Reshaping a minibinder against an HTH domain-containing protein

The starting design is a helical minibinder of 84 residues, modelled against an HTH domain-containing protein from Fulvitalea axinellae.

Target sequence: MNIVKYIERLEYMDSLIRRAATGTPESFAQKVGLSRSALMEYLKALKALGAPIEYDNYIKTYRYVKAGKMKLEFEFSEKDATVNEKKINEKMAVQ

Starting binder: SREEAIEEALEEARELARELLSGSLREFVLSRLDTGEPVSTEEAARRVREAWAEENGGKPVPKKVLIVALGLAETLREYAEARQ

Backbone model:
Amino acid sequence: MNIVKYIERLEYMDSLIRRAATGTPESFAQKVGLSRSALMEYLKALKALGAPIEYDNYIKTYRYVKAGKMKLEFEFSEKDATVNEKKINEKMAVQ
Amino acid sequence: SREEAIEEALEEARELARELLSGSLREFVLSRLDTGEPVSTEEAARRVREAWAEENGGKPVPKKVLIVALGLAETLREYAEARQ
């Protein structure tokens, strides 16, 4: 059924964008089995749904923008990286 | 988060697509999208949002309905291309 296949492609695209693992537009199209023009229509569909997609030219990948939540998650996950940075971030968050 | 909401909407749309659209929901979507010429994704989204808001007191279209509608728009575009 074409609608089910459409949704499955969106699900696969979502998973790749979440992991910043799409590659260039050409590589992304290859991975999902679409022409480049069809890929752009699928990206428009995700954007119409509210997906905050950007293309990062430095690392050559699509990804989701994680502004405010990324900052909070970084502060909580610094436990795995360093204890000293945790103290500094807690002081700055109080300000 | 926004990403979690998108993933949830995709799962719900898959369930809806498997059951096929109900008679009234199917007619709602097809009357806006199957009008003689296939439409782009952006135009399909605009039509569905406007029609839903008009019929539902200004409420936004549920994402699962929008996903299924955009899938129908893509299917109609593919059929039109195959017949040319």

The binder's helix 1 lies along the target's Ile3, Leu10, Glu11 and Arg18. Helix 3 meets the target's Glu41, Lys44, Ala45 and Ala48, while helix 4 covers a largely nonpolar surface including Tyr6, Ile7, Tyr42 and Leu49. All structures and outcomes here are computer predictions, not measurements. Each mutant is compared with the parent, the best design so far.

1. Is S1A+L20E a predicted downgrade from the parent? No, an upgrade. The binder's Ser1, at the chain's tip, and Leu20, in helix 1, have no stable target contact, and neither do their replacements. The binder shifts on the target, but the contacts do not explain the gain. This mutant becomes the parent.

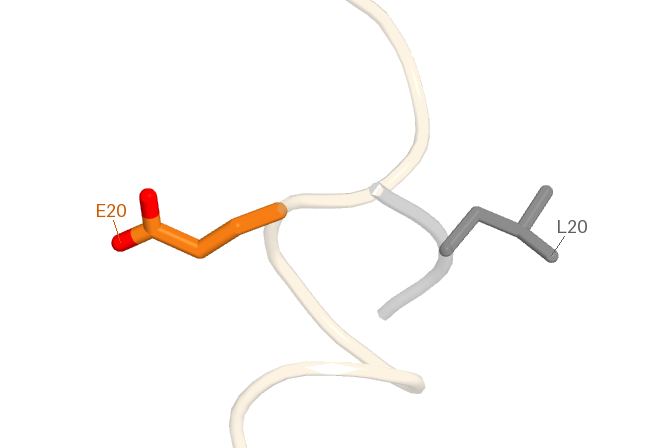
L20E with the old binder overlaid and no target residue near enough to draw; close-ups show old side chains in gray, new ones in orange and target residues in blue. Only one of the repeated predictions is pictured each time, with dashes for its possible hydrogen bonds; the text counts only contacts that most of the models share.

2. What does E7Q+I67N do to predicted affinity? It lowers it sharply, leaving no reliable pose. In the parent, helix 1's Glu7 only grazes the target's Asp14, while helix 4's Ile67 rests against the target's Ile7 and Leu49. A polar asparagine probably suits that greasy patch poorly, though neither substitution is tested alone.

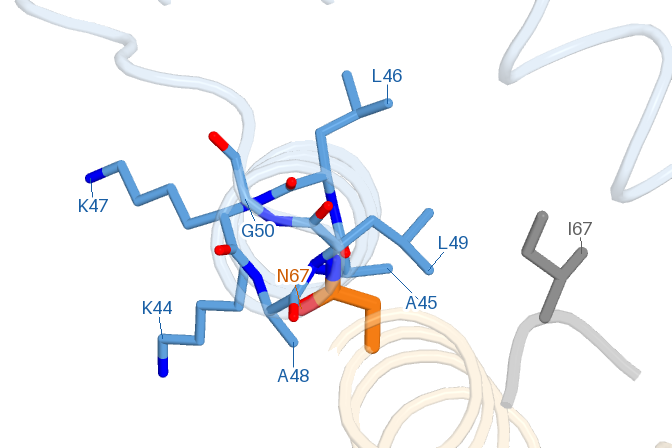
I67N on the parent's pose, with target residues Lys44 to Gly50.

3. Up, down or flat: how does R18F+G71V affect modelled binding? Far down, with no dependable placement. The binder's Arg18 in helix 1 brushes the target's Val4, and Gly71 in helix 4 brushes Ile3 and Tyr6. Glycine lets helices approach closely, so a branched valine may crowd the interface; the new phenylalanine could also contribute.

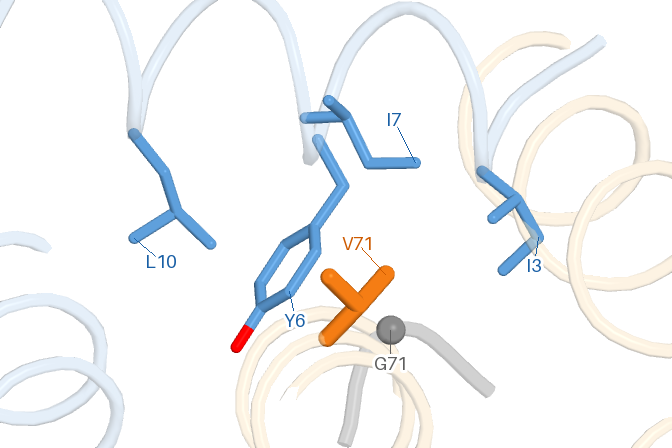
G71V on the parent's pose, with the target's Ile3, Tyr6, Ile7 and Leu10.

4. Does T41Q+R77M compromise predicted recognition of the target? Yes, severely, and the pose becomes uncertain. The binder's Thr41 in helix 3 hydrogen-bonds to the target's Glu41 and nestles against Lys44 and Ala45. Arg77 in helix 4 forms a salt bridge to the same glutamate. Methionine has no charge and glutamine is longer than threonine, so both grips on that acid are probably disturbed.

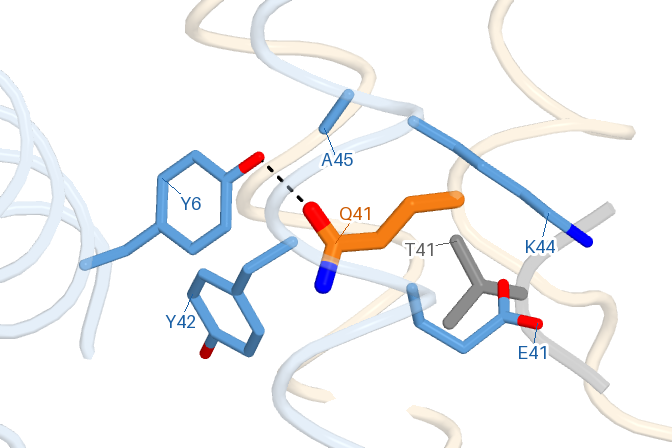
T41Q with the target's Tyr6, Glu41, Tyr42, Lys44 and Ala45.

5. In which direction does V48A+I67V shift predicted affinity? Upward. Binder position 48, in helix 3, has no lasting target contact either way. Val67 keeps the target's Leu49 and trades Ile7 for Tyr6. As the pose shifts, the binder's Leu16 reaches Ile3, Leu70 reaches Leu49, and Tyr79 hydrogen-bonds to the Met1 backbone, while the binder's Leu10 and Leu72 lose Glu11 and Ile3, respectively. Smaller nonpolar side chains may allow better seating. Both substitutions are carried forward.

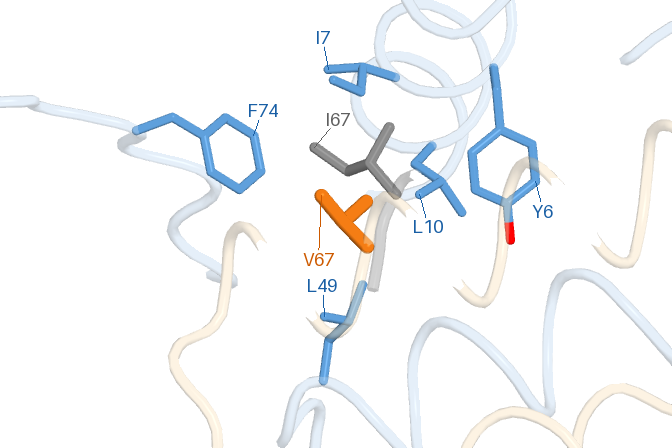
I67V with the old binder overlaid, near the target's Tyr6, Ile7, Leu10, Leu49 and Phe74.

6. Should L16V+S40A be considered a predicted downgrade? Yes, a large one. In helix 1, the shorter Val16 loses leucine's contact with the target's Ile3. In a loop, Ala40 loses serine's faint touch on the target's Glu41. The pose moves, and the binder's Thr41 and Arg77 give up some contacts with that glutamate, suggesting that small trims can loosen a wider area.

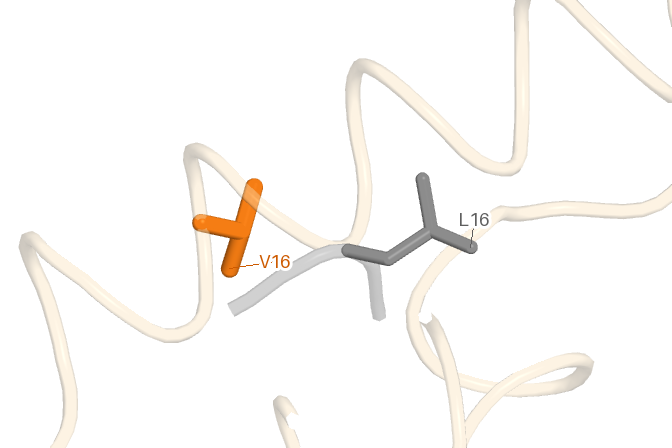
L16V with the old binder overlaid and no target residue near enough to draw.

7. What does K59Y+K64M do to computed affinity? It lowers it. Binder loop position 59 stays free of stable target contact. In helix 4, Lys64 lies against the target's Phe74, whereas Met64 meets Met92 instead. The binder shifts, and its Lys63 loses a hydrogen bond to the Leu49 backbone. Leaving the aromatic ring may account for part of the drop.

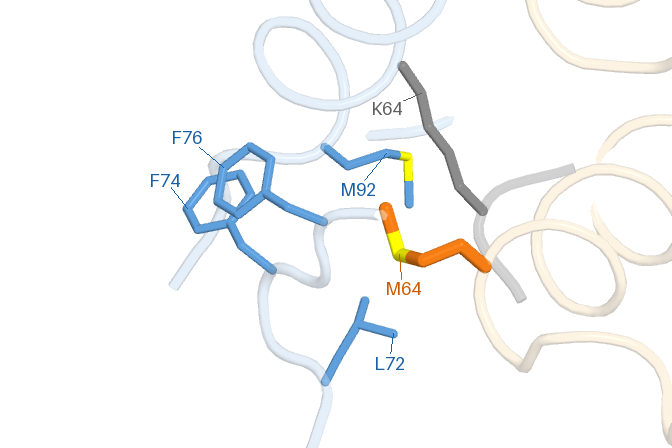
K64M with the target's Leu72, Phe74, Phe76 and Met92.

8. Does E74L send predicted binding up, down or leave it flat? Far down. The binder's Glu74 in helix 4 touches the target's Met1, Tyr6 and Tyr42. Leucine keeps the tyrosines but exchanges Met1 for Glu41. The shifted binder gains a hydrogen bond from Val67's backbone to Tyr6 and a salt bridge from Glu78 to Arg9, yet its Thr41 loses Lys44, Ala45 and a hydrogen bond to the Glu41 backbone. Glutamate's shape and polar tip may preserve the seating that helix 3 needs.

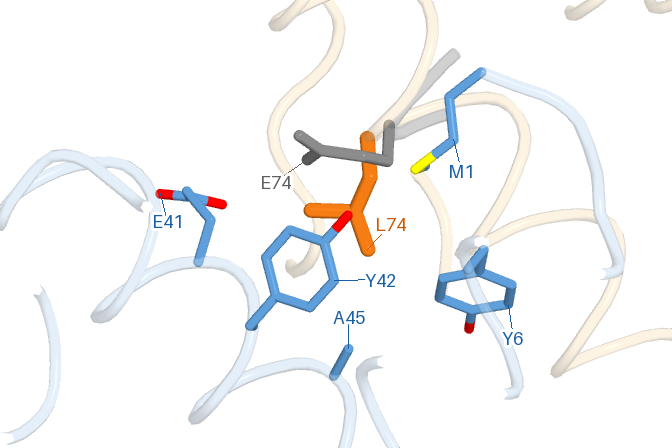
E74L with the target's Met1, Tyr6, Glu41, Tyr42 and Ala45.

9. Is recognition predicted to suffer with L70Y+E74V? Yes, badly, and no convincing complex emerges. The binder's Leu70 in helix 4 fits among the target's Tyr6, Ala45 and Leu49, where tyrosine may be too bulky. Valine also puts a nonpolar group in place of Glu74, as leucine did, so either substitution could be responsible.

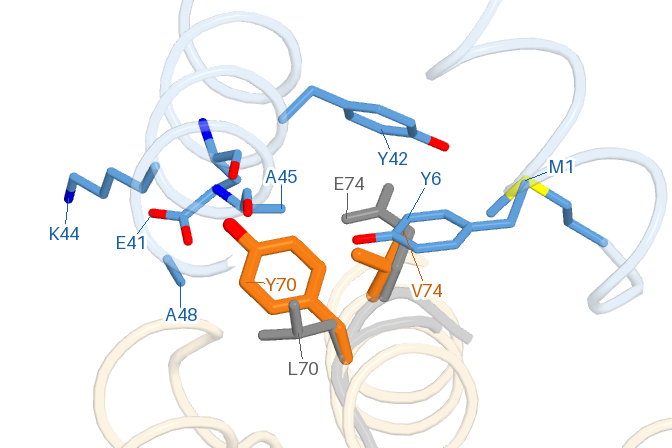
L70Y+E74V on the parent's pose, with the target's Met1, Tyr6, Tyr42 and Ala45.

10. Which way does R49Y move expected affinity? Steeply downward, with no trustworthy pose. The binder's Arg49 in helix 3 hydrogen-bonds to the backbone of the target's Ala48. Arginine's long, flexible side chain ends in a broad hydrogen-bond donor, whose reach and geometry a rigid tyrosine probably cannot match.

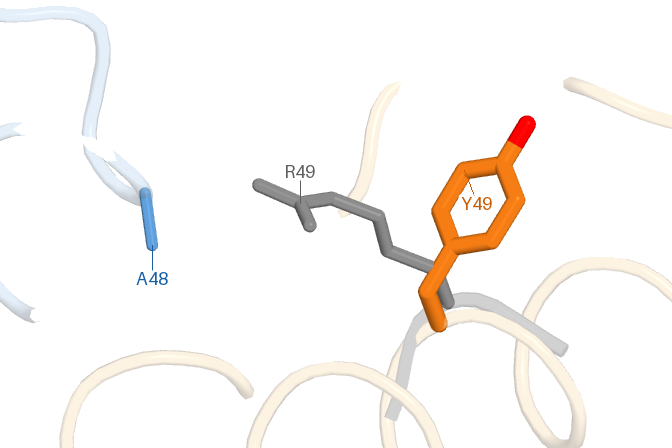
R49Y on the parent's pose, with the target's Ala48.

11. Does L16Q+R49K count as a predicted downgrade? Yes, a major one, and the placement is unreliable. Glutamine brings a polar amide to the binder position that covers the target's Ile3. Lysine keeps Arg49's charge but is shorter and may miss the Ala48 backbone. The pairing leaves open whether lysine alone would serve.

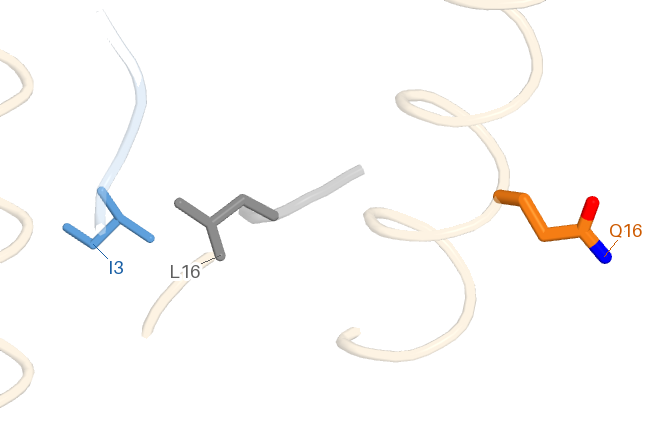
L16Q on the parent's pose, with the target's Ile3.

12. What happens to modelled affinity with K59F? It falls greatly, and no clear pose remains. The binder's Lys59 sits in a loop without any persistent target contact, so the contacts offer no explanation. Tyrosine here, paired with K64M, cost less, which argues against blaming an aromatic ring as such.

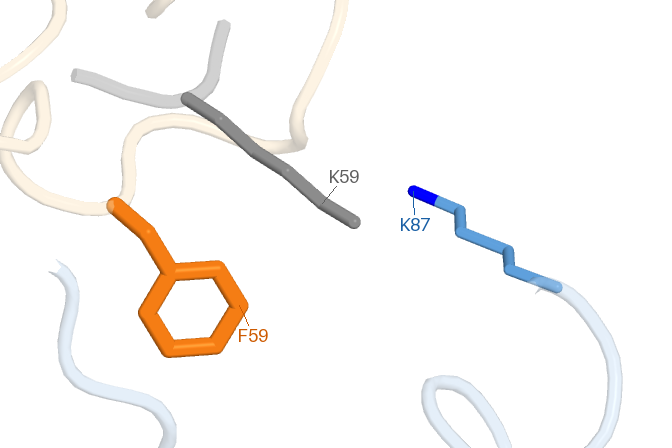
K59F with the target's Lys87.

13. Up, down or flat: where does T41E+K63R take predicted binding? Far down, without a credible pose. The binder's Thr41 hydrogen-bonds to both the side chain and backbone of the target's Glu41, so a glutamate here would probably set like charges together. Replacing helix 4's Lys63, which bonds to the target's Leu49 backbone, preserves charge and seems the milder substitution.

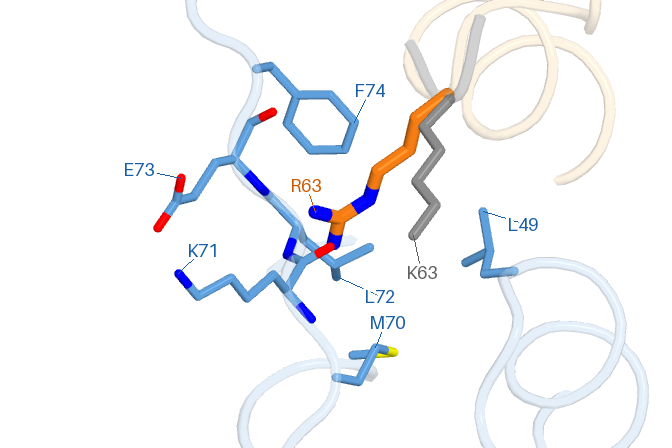
K63R on the parent's pose, with the target's Leu49 and Met70 to Phe74.

14. Does E42I+K64L compromise modelled recognition? Yes, heavily, leaving the binder's position unresolved. Its Glu42 in helix 3 lies against the target's Lys44, and isoleucine removes the complementary charge. Leucine shortens the side chain that reaches from position 64 to the target's Phe74. Either change could matter.

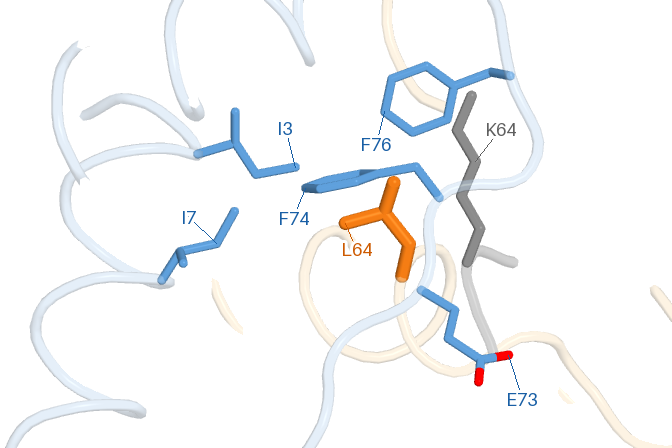
K64L with the target's Ile3, Ile7, Glu73, Phe74 and Phe76.

15. In which direction is L66A+R77Q expected to shift affinity? Strongly downward, with no settled pose. Alanine is probably too short to replace helix 4's Leu66 against the target's Leu49. Glutamine can form hydrogen bonds but cannot reproduce Arg77's salt bridge to the target's Glu41. Nonpolar contact and charge pairing may therefore weaken together.

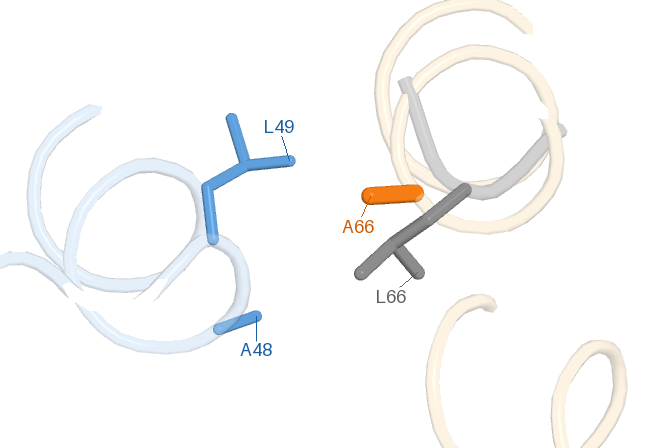
L66A on the parent's pose, with the target's Ala48 and Leu49.

16. Is T75M a downgrade in the prediction? No, an upgrade. The binder's Thr75 in helix 4 hydrogen-bonds to the backbone of the target's Met1. Methionine instead lies across Met1, Asn2 and Ile3. That broader cover from a flexible, nonpolar side chain apparently outweighs losing this bond and the one from the binder's Lys63 to the Leu49 backbone. This mutant becomes the parent.

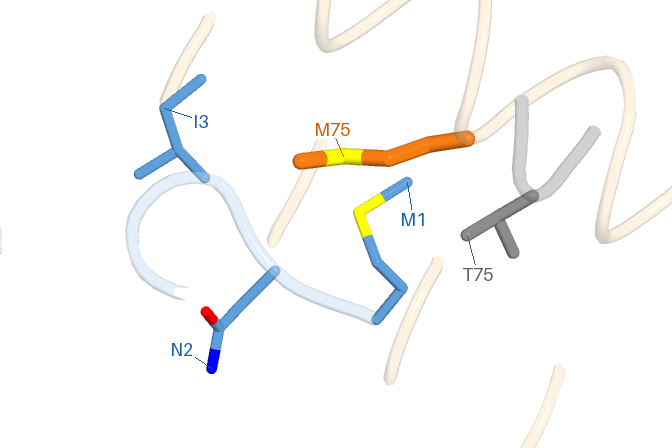
T75M with the target's Met1, Asn2 and Ile3.

17. What does E19P+K64R do to predicted affinity? It lowers it greatly. Binder position 19 has no stable target contact before or after, but proline may distort helix 1. Lys64 touches the target's Phe74 and Phe76, while arginine retains only Phe76. New contacts from the binder's Val67 to Tyr6 and Leu72 to Ile3 do not compensate.

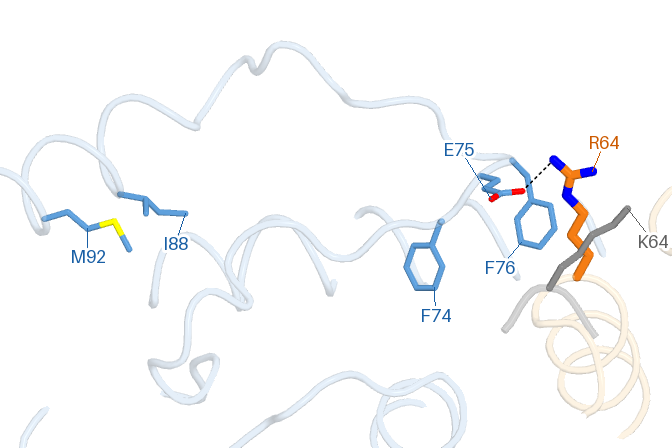
K64R with the target's Phe74, Glu75, Phe76, Ile88 and Met92.

18. Is computed binding up, down or flat with G71A+R77L? Far down, and the pose is in doubt. Alanine adds a methyl group where the binder's Gly71 skims the target's Met1, Ile3 and Tyr6. Leucine removes Arg77's charge beside the target's Glu41. Crowding, the missing salt bridge or both could explain the drop.

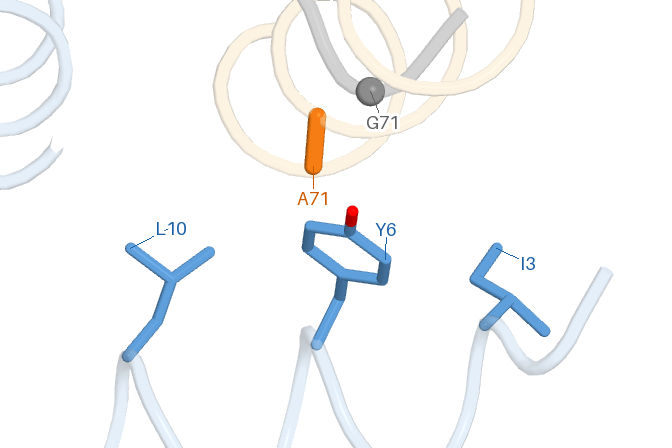
G71A with the target's Ile3, Tyr6 and Leu10.

The best design overall is mutant 16, carrying S1A+L20E+V48A+I67V+T75M. It is predicted to bind far better than the start, with a confidently modelled interface.

Final binder: AREEAIEEALEEARELAREELSGSLREFVLSRLDTGEPVSTEEAARRAREAWAEENGGKPVPKKVLVVALGLAEMLREYAEARQ

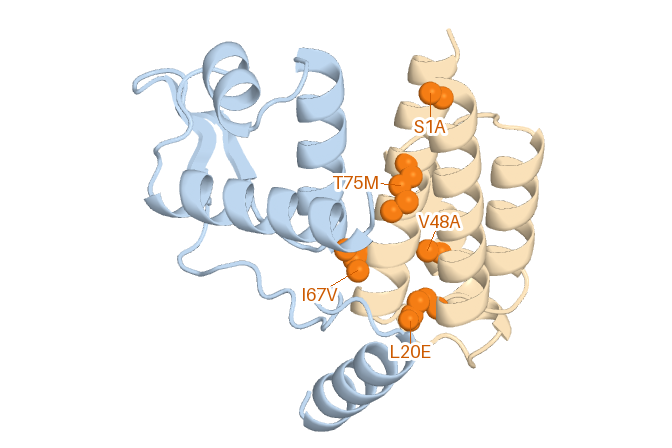
The final complex, with the target pale blue, the binder pale orange and side chains that differ from the start as orange spheres.

The predictions favor well-fitted nonpolar side chains over the target's hydrophobic face: the binder's Leu16 on Ile3, Met75 across Met1 to Ile3, and Leu66, Val67 and Leu70 around Leu49, with Leu70 also meeting Tyr6. They favor keeping Gly71 small and Lys64 against the target's Phe74 and Phe76.

Polar partners complete the preferred interface: the binder's Thr41 and Arg77 at the target's Glu41, Glu42 at Lys44, Glu78 at Arg9, Arg49 at the Ala48 backbone, and Glu74 beside Tyr6 and Tyr42. Single substitutions support Met75, Glu74, Arg49 and, for unclear reasons, Lys59; the other preferences rest on contacts and paired changes. The predictions argue against polar groups at binder positions 16 and 67, added bulk at 70 and 71, an acid at 41, a nonpolar residue at 74, loss of charge at 77, and proline within helix 1.